# Reshaping a minibinder for lipoprotein NlpI

An asparagine on a short loop stands out in the mostly helical site on our target, lipoprotein NlpI from an unclassified Synechococcus. Two helices of the 78-residue starting minibinder meet it.

Target sequence, possibly a single domain: MPLRRSLAALALALCTFSATGCDNWSFEFKGPSIEMPGFEFNSGKPNPLQISGEKKWHSGDFQGALEDFNKLIKEEPNNAYAYFSRASSLASLGKLQEAINASNKAIELDPNLAEAYENRGSVKAMMGNQGGALLDFNRAIERDENFASAYRNRGAVKSDLGNYEGALIDLNKAIKLDPNYADAYRIRALTHDRNGNVTDTCKDLKKASSLGDDSATRTLENPKNSGLCK

Starting binder: MSEEEEKEYKEILKLMEELDDIEDKIIAEIMEGGEDKEEKQALLKKINEVLDYLAMILQSPSPEAKEYYKKQVKKVLS

Folding the sequences together gives this model.
Amino acid sequence: MPLRRSLAALALALCTFSATGCDNWSFEFKGPSIEMPGFEFNSGKPNPLQISGEKKWHSGDFQGALEDFNKLIKEEPNNAYAYFSRASSLASLGKLQEAINASNKAIELDPNLAEAYENRGSVKAMMGNQGGALLDFNRAIERDENFASAYRNRGAVKSDLGNYEGALIDLNKAIKLDPNYADAYRIRALTHDRNGNVTDTCKDLKKASSLGDDSATRTLENPKNSGLCK
Amino acid sequence: MSEEEEKEYKEILKLMEELDDIEDKIIAEIMEGGEDKEEKQALLKKINEVLDYLAMILQSPSPEAKEYYKKQVKKVLS
Repeated sequence: MPLRRSLAALALALCTFSATGCDNWSFEFKGPSIEMPGFEFNSGKPNPLQISGEKKWHSGDFQGALEDFNKLIKEEPNNAYAYFSRASSLASLGKLQEAINASNKAIELDPNLAEAYENRGSVKAMMGNQGGALLDFNRAIERDENFASAYRNRGAVKSDLGNYEGALIDLNKAIKLDPNYADAYRIRALTHDRNGNVTDTCKDLKKASSLGDDSATRTLENPKNSGLCK
Repeated sequence: MSEEEEKEYKEILKLMEELDDIEDKIIAEIMEGGEDKEEKQALLKKINEVLDYLAMILQSPSPEAKEYYKKQVKKVLS
């Protein structure tokens, strides 16, 4: 009994690196995500370049966003948040090593900027460094214990590493902090599926879909998944 | 966790933090445009593999899975 359970756990963990036939559901899995939260500035107006760059980023114009943040850094070379914003834009363009370097500069200028650690963690995971990603998500949460996206991202990495119990704890926390976090429900559904909890998988997929998660909707509508939610 | 398991956990975590710092330095060197870019990229790939296996040791639910990943670390470093 214990050996068979241990071999099953190992086989399930190895499925995250091998063929797609291990999951019960045909998921569109997406690891940790790149974020661009809105700038908050307590003592005055943000620089117009910060505002413009954020608007471009959210519209999908990542190159235009990058150009604005580069100009901002030229004007304000010690602005840690601008380097983080540059890192987020670079990551969205797939320039992952440049994004790490920009995040490192942001952290050097402000070691308490939780967003920079979270961004660096997400980029590390995209580069295939899930160990480094875990370290950075821990650092982000240490700086902001209410950082819903950092919990969601750490949960995603733990799920990929086969720690489904630890992943569910983190994903439950992300959902508690933001009950409308569609992404977190979708990742919790995947984690439940990997953990063999078909009922919970279905419940979370329906919730994510109702919150507008297109990947969850496509998963529910996929003919290969027909009958799993009945 | 036993005291032995907690000490091993902390030692592995410390090694991961050291490798993470080395990786950040290598990335900074690549961005500076120096020579040996291909060699540095290959080293990053090895460090990433070791970091992932160390993370799997820490996140693994069973002694058998931990032993498998320990063997993989030795294989990458050889």

All structures here, and all verdicts on binding, come from computation rather than measurement. Each design mutates the incumbent, the best binder so far.

## Design 1

Problem: What happens on mutating Asp24 to Asn in helix 1?

Solution: The mutation is predicted to strengthen binding and is kept. Asp24 forms salt bridges with target Arg120 and Lys124, whereas Asn24 rests against target Asn104. Binder Tyr69 also gains contact with target Ala13. A neutral amide may suit this spot, despite the positive charges nearby.

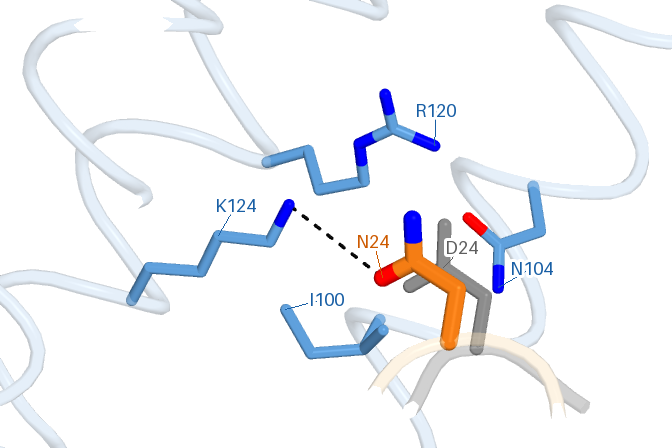
Asp24 to Asn, old side chain gray and new orange, with target Asn104, Arg120 and Lys124 in blue. Throughout, dashed lines are the polar contacts of just the one model drawn; the discussion ignores those that don't recur across predictions.

## Design 2

Problem: How do Glu17 to Lys and Glu23 to Asp, both in helix 1, fare?

Solution: They come out far behind in the prediction. Lys17 still touches target Leu135, but the shorter Asp23 loses the hydrogen bond to target Asn129. Binder Tyr68 and Tyr69 lose their contacts too. The charge reversal near target Arg139 may contribute, though neither mutation is tested alone.

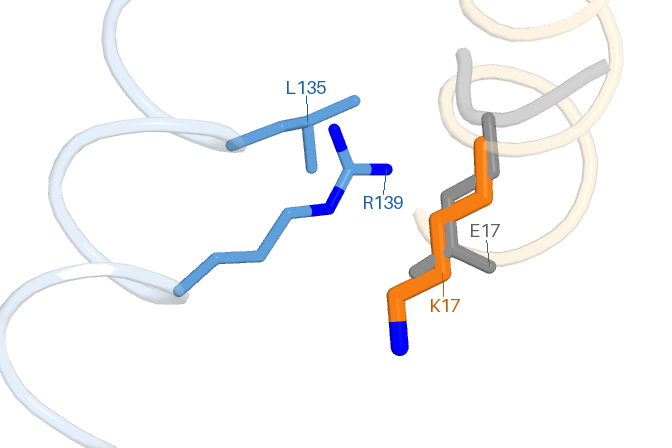
Glu17 to Lys, with target Leu135 and Arg139.

## Design 3

Problem: What follows from Asp20 to Ile in helix 1 and Gln59 to Met in helix 2?

Solution: The pair is predicted to destabilize the complex greatly. In the incumbent, Asp20 forms salt bridges with target Lys124 and Arg139, and Gln59 hydrogen-bonds to target Asn163. Hydrophobic replacements cannot supply these interactions, which may be why the variant has no reliable placement.

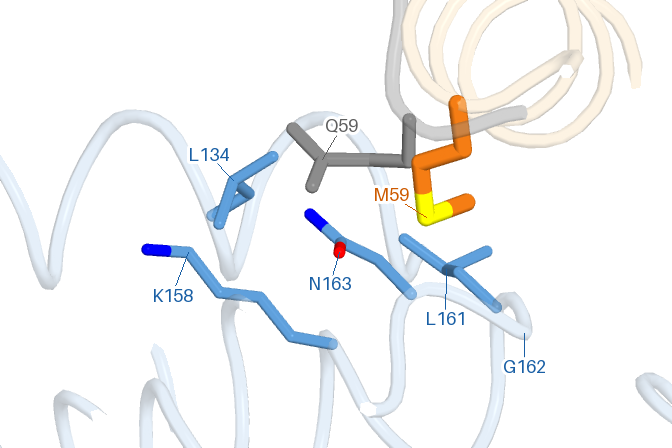
Gln59 to Met, overlaid on the incumbent's pose, with target Leu134, Leu161 and Asn163.

## Design 4

Problem: What does Ile30 to His do in helix 1?

Solution: Predicted binding weakens sharply. Ile30 only grazes target Gln97, yet with histidine the binder's position becomes uncertain. The contacts do not explain so large an effect.

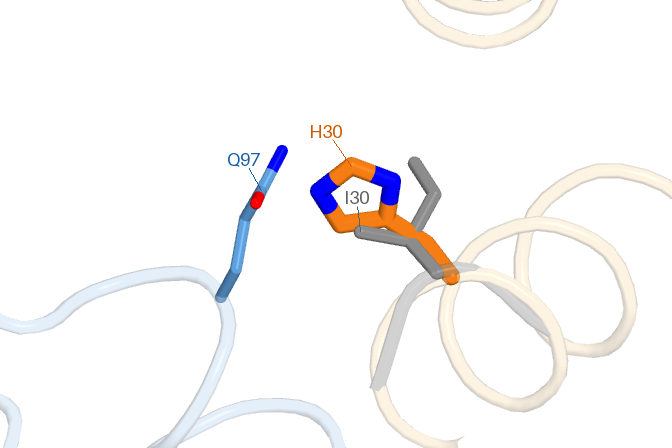
Ile30 to His, with target Gln97.

## Design 5

Problem: How does Met16 to Gln, in helix 1, compare?

Solution: It is inferior by the score. Met16 lies against target Gly131 and Leu135, while Gln16 retains only the leucine. The binder shifts, and its Tyr68 and Tyr69 lose their contacts. This nonpolar patch seems to prefer a hydrophobic partner.

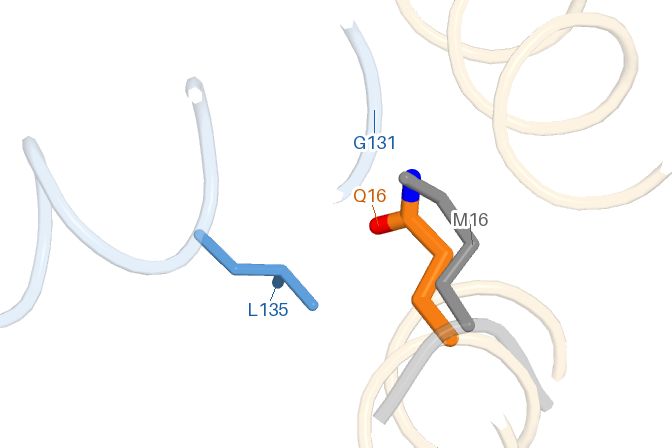
Met16 to Gln, with target Gly131 and Leu135.

## Design 6

Problem: What about Asn24 to Glu with Ala28 to Ser, both in helix 1?

Solution: Together they are predicted to diminish binding. Glu24 keeps contact with target Asn104 and adds a salt bridge to target Arg120, while residue 28 still only brushes target Asn101. The binder shifts and its Tyr69 contact disappears. As in Design 1, the neutral amide seems preferable to an acid, although serine may share the blame.

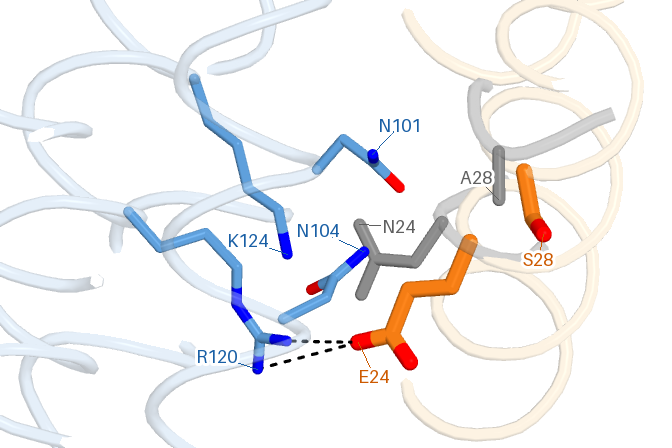
Asn24 to Glu and Ala28 to Ser, the old binder overlaid on the new pose, with target Asn101, Asn104 and Arg120.

## Design 7

Problem: What comes of Asp20 to Tyr in helix 1, plus Asp52 to Ser and Gln59 to Asp in helix 2?

Solution: The design falls far behind in the prediction, with no trustworthy pose. It replaces Asp20's salt-bridging charge, the Asp52 side chain that bonds to target Gln130's backbone, and the amide that reaches target Asn163. Any of these losses could matter.

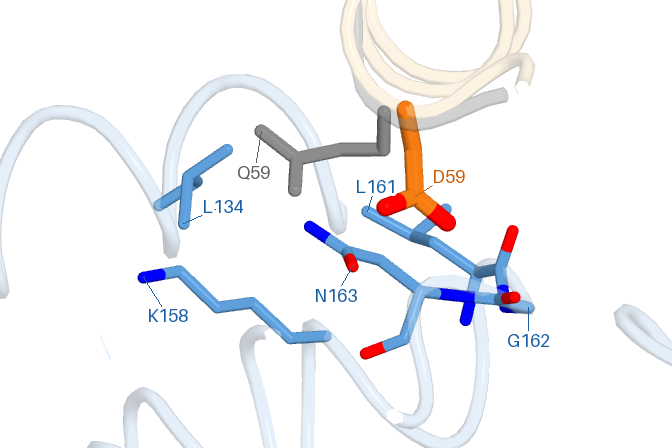
Gln59 to Asp, overlaid on the incumbent's pose, with target Leu134, Leu161 and Asn163.

## Design 8

Problem: How do Tyr53 to Arg and Met56 to Glu, in helix 2, perform?

Solution: They are predicted to weaken binding severely, and the binder cannot be placed confidently. Tyr53 has no lasting target contact, but Met56 leans on target Phe17 and Leu161. A carboxylate may suit those hydrophobic neighbors poorly, though Arg53 could also contribute.

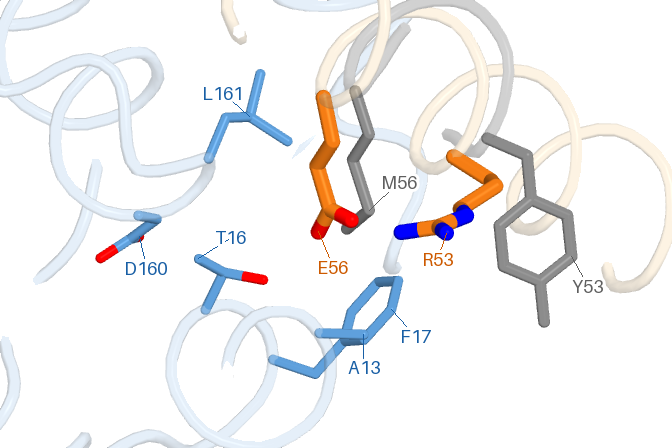
Met56 to Glu and Tyr53 to Arg, overlaid on the incumbent's pose, with target Phe17, Asp160 and Leu161.

## Design 9

Problem: What results from Tyr53 to His in helix 2 and Tyr68 to Trp in helix 3?

Solution: The pair is predicted to destabilize the complex. Residue 53 still lacks a steady partner, and the bulkier Trp68 touches target Leu3 instead of Leu10. Binder Gln59 no longer packs against target Asn163, nor binder Tyr69 against target Ala13, which may account for the decline.

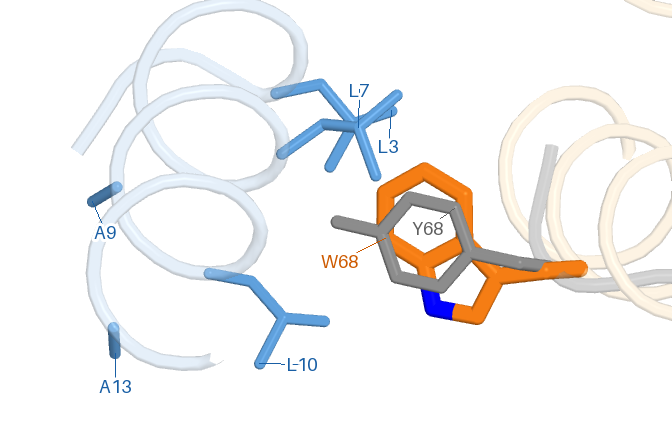
Tyr68 to Trp, with target Leu3, Leu10 and Ala13.

## Design 10

Problem: What comes of Met31 to Val in helix 1, plus Asn48 to Lys and Met56 to Lys in helix 2?

Solution: The trio is predicted to boost binding and is carried forward. Val31 keeps methionine's contacts with target Gln97, Glu98 and Asn101. Lys48 touches target Asn129 without the former hydrogen bond, and Lys56 retains target Leu161 but not Phe17. These contacts do not explain the gain, and no single mutation can claim it.

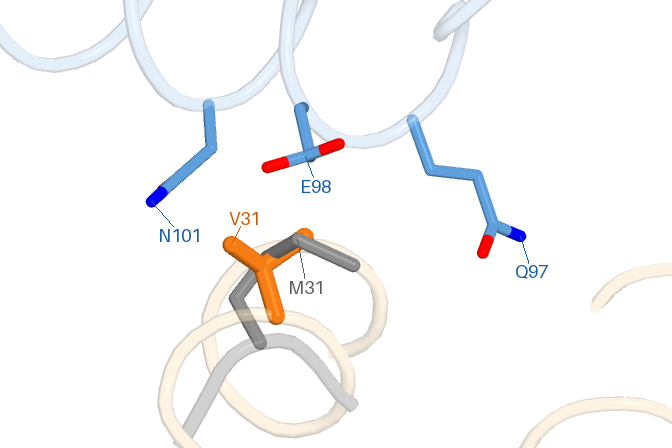
Met31 to Val, with target Gln97, Glu98 and Asn101.

## Design 11

Problem: How do Glu23 to Asn and Ile27 to Thr, in helix 1, compare?

Solution: Predicted binding is about unchanged, so the incumbent stays. Asn23 gives up the hydrogen bond to target Asn129, Thr27 preserves contact with target Gln97 and Ile100, and binder Asn24 now meets target Arg120. Threonine, branched like isoleucine, may be an adequate stand-in.

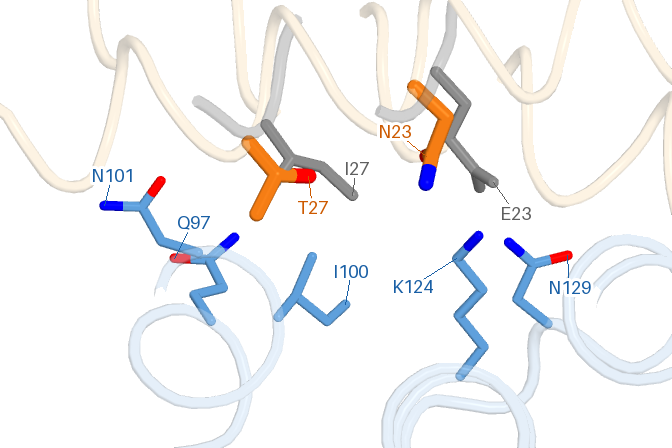
Ile27 to Thr and Glu23 to Asn, with target Gln97, Ile100 and Asn129.

## Design 12

Problem: What happens with Asp20 to Asn and Ile27 to Val in helix 1, plus Ala55 to Gln in helix 2?

Solution: The design is far inferior by the score and has no dependable pose. Valine shortens a side chain lying against target Gln97 and Ile100, and glutamine enlarges one that skims target Gly131 and Leu161. Asn20 cannot form salt bridges. Every design replacing Asp20 fares badly, suggesting its charge matters, but each carries other mutations.

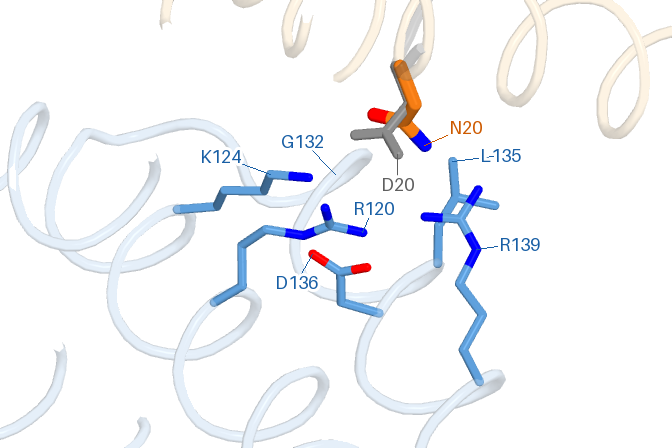
Asp20 to Asn, overlaid on the incumbent's pose, with target Lys124, Asp136 and Arg139.

## Design 13

Problem: What about Glu17 to Val and Glu23 to Pro in helix 1, with Glu64 to Asn in helix 3?

Solution: They are predicted to diminish binding greatly, leaving the pose uncertain. In the incumbent, Glu17 touches target Leu135, Glu23 bonds to target Asn129, and Glu64 has no steady target partner. Proline, which interrupts helical hydrogen bonding, is a plausible but unproven cause.

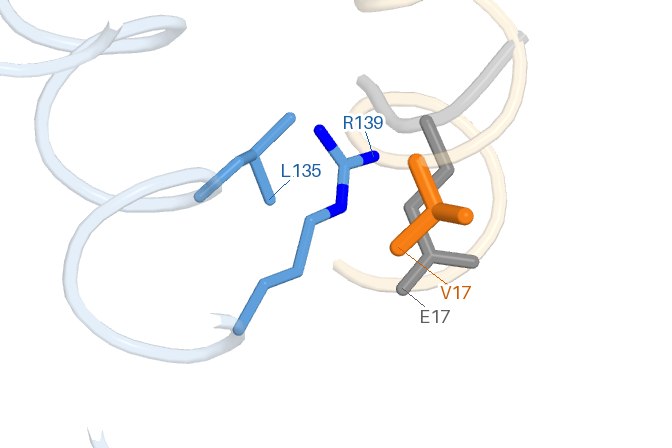
Glu17 to Val, overlaid on the incumbent's pose, with target Leu135 and Arg139.

## Design 14

Problem: What does Lys56 to Leu do in helix 2?

Solution: It comes out about level in the prediction, and lysine stays. Both side chains rest on target Leu161, so positive charge seems unnecessary here. Binder Asp52 gains hydrogen bonds to the backbone of target Gln130 and Gly131, while binder Gln59 loses contact with target Leu134.

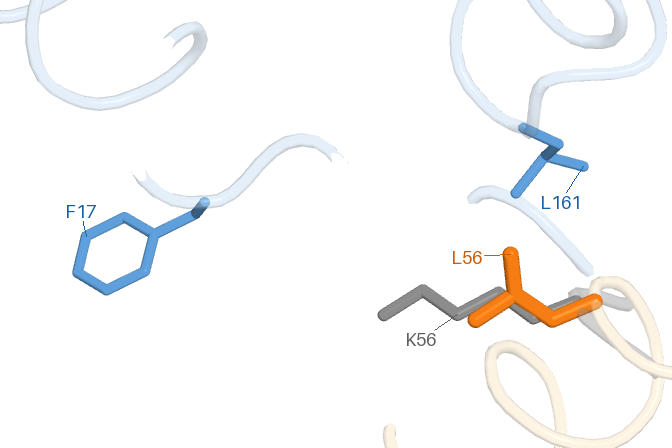
Lys56 to Leu, with target Phe17 and Leu161.

## Design 15

Problem: How do Glu23 to Asn in helix 1 and Asp52 to Asn in helix 2 fare?

Solution: They are predicted to stabilize the complex, and both are kept. Asp52 makes only glancing contacts in the incumbent, whereas Asn52 hydrogen-bonds to the backbone of target Gly128, Gln130 and Gly131. Asn23 again loses the bond to target Asn129. Asn52 is thus the likelier contributor, perhaps because an amide both donates and accepts hydrogen bonds.

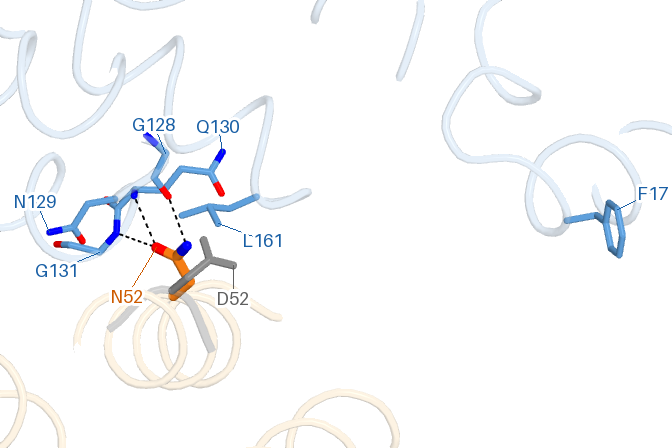
Asp52 to Asn, with target Gly128, Gln130 and Gly131.

## Design 16

Problem: What follows from Ser2 to Thr in the opening loop and Gln41 to Glu in helix 2?

Solution: Predicted binding hardly moves, and the incumbent remains. Residue 2 has no steady target contact either way, and Glu41 hydrogen-bonds to target Gln97 as glutamine does.

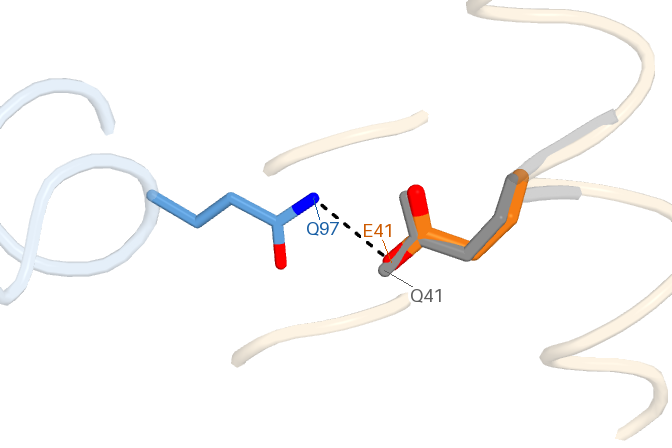
Gln41 to Glu, with target Gln97.

## What this target wants

Design 15 is the best overall, far ahead of the start in the prediction. It carries Asn23, Asn24, Val31, Lys48, Asn52 and Lys56.

Final binder: MSEEEEKEYKEILKLMEELDDINNKIIAEIVEGGEDKEEKQALLKKIKEVLNYLAKILQSPSPEAKEYYKKQVKKVLS

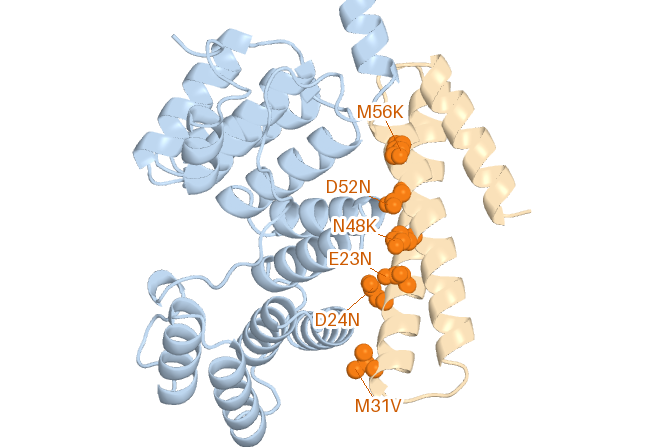
The final complex, target pale blue and binder pale orange, with side chains that differ from the start as orange spheres.

On helix 1, the predictions favor hydrophobic Met16 against target Gly131 and Leu135, acidic Asp20 paired with target Lys124 and Arg139, and neutral Asn24, which ends up hydrogen-bonded to target Asn104 and Lys124. Branched side chains at 27 and 31 cover the area around target Gln97.

On helix 2, they favor amides: Asn52 for the target backbone around Gln130, and Gln59 for target Asn163. Lys48 bonds to target Met127's backbone, position 56 accepts lysine or leucine against target Leu161, and position 41 accepts glutamine or glutamate.

The predictions disfavor glutamine at 16, aspartate at 24 and histidine at 30. Less certainly, since the mutations come in groups, they argue against replacing Asp20 or Gln59, putting an acid at 56, or introducing proline into helix 1.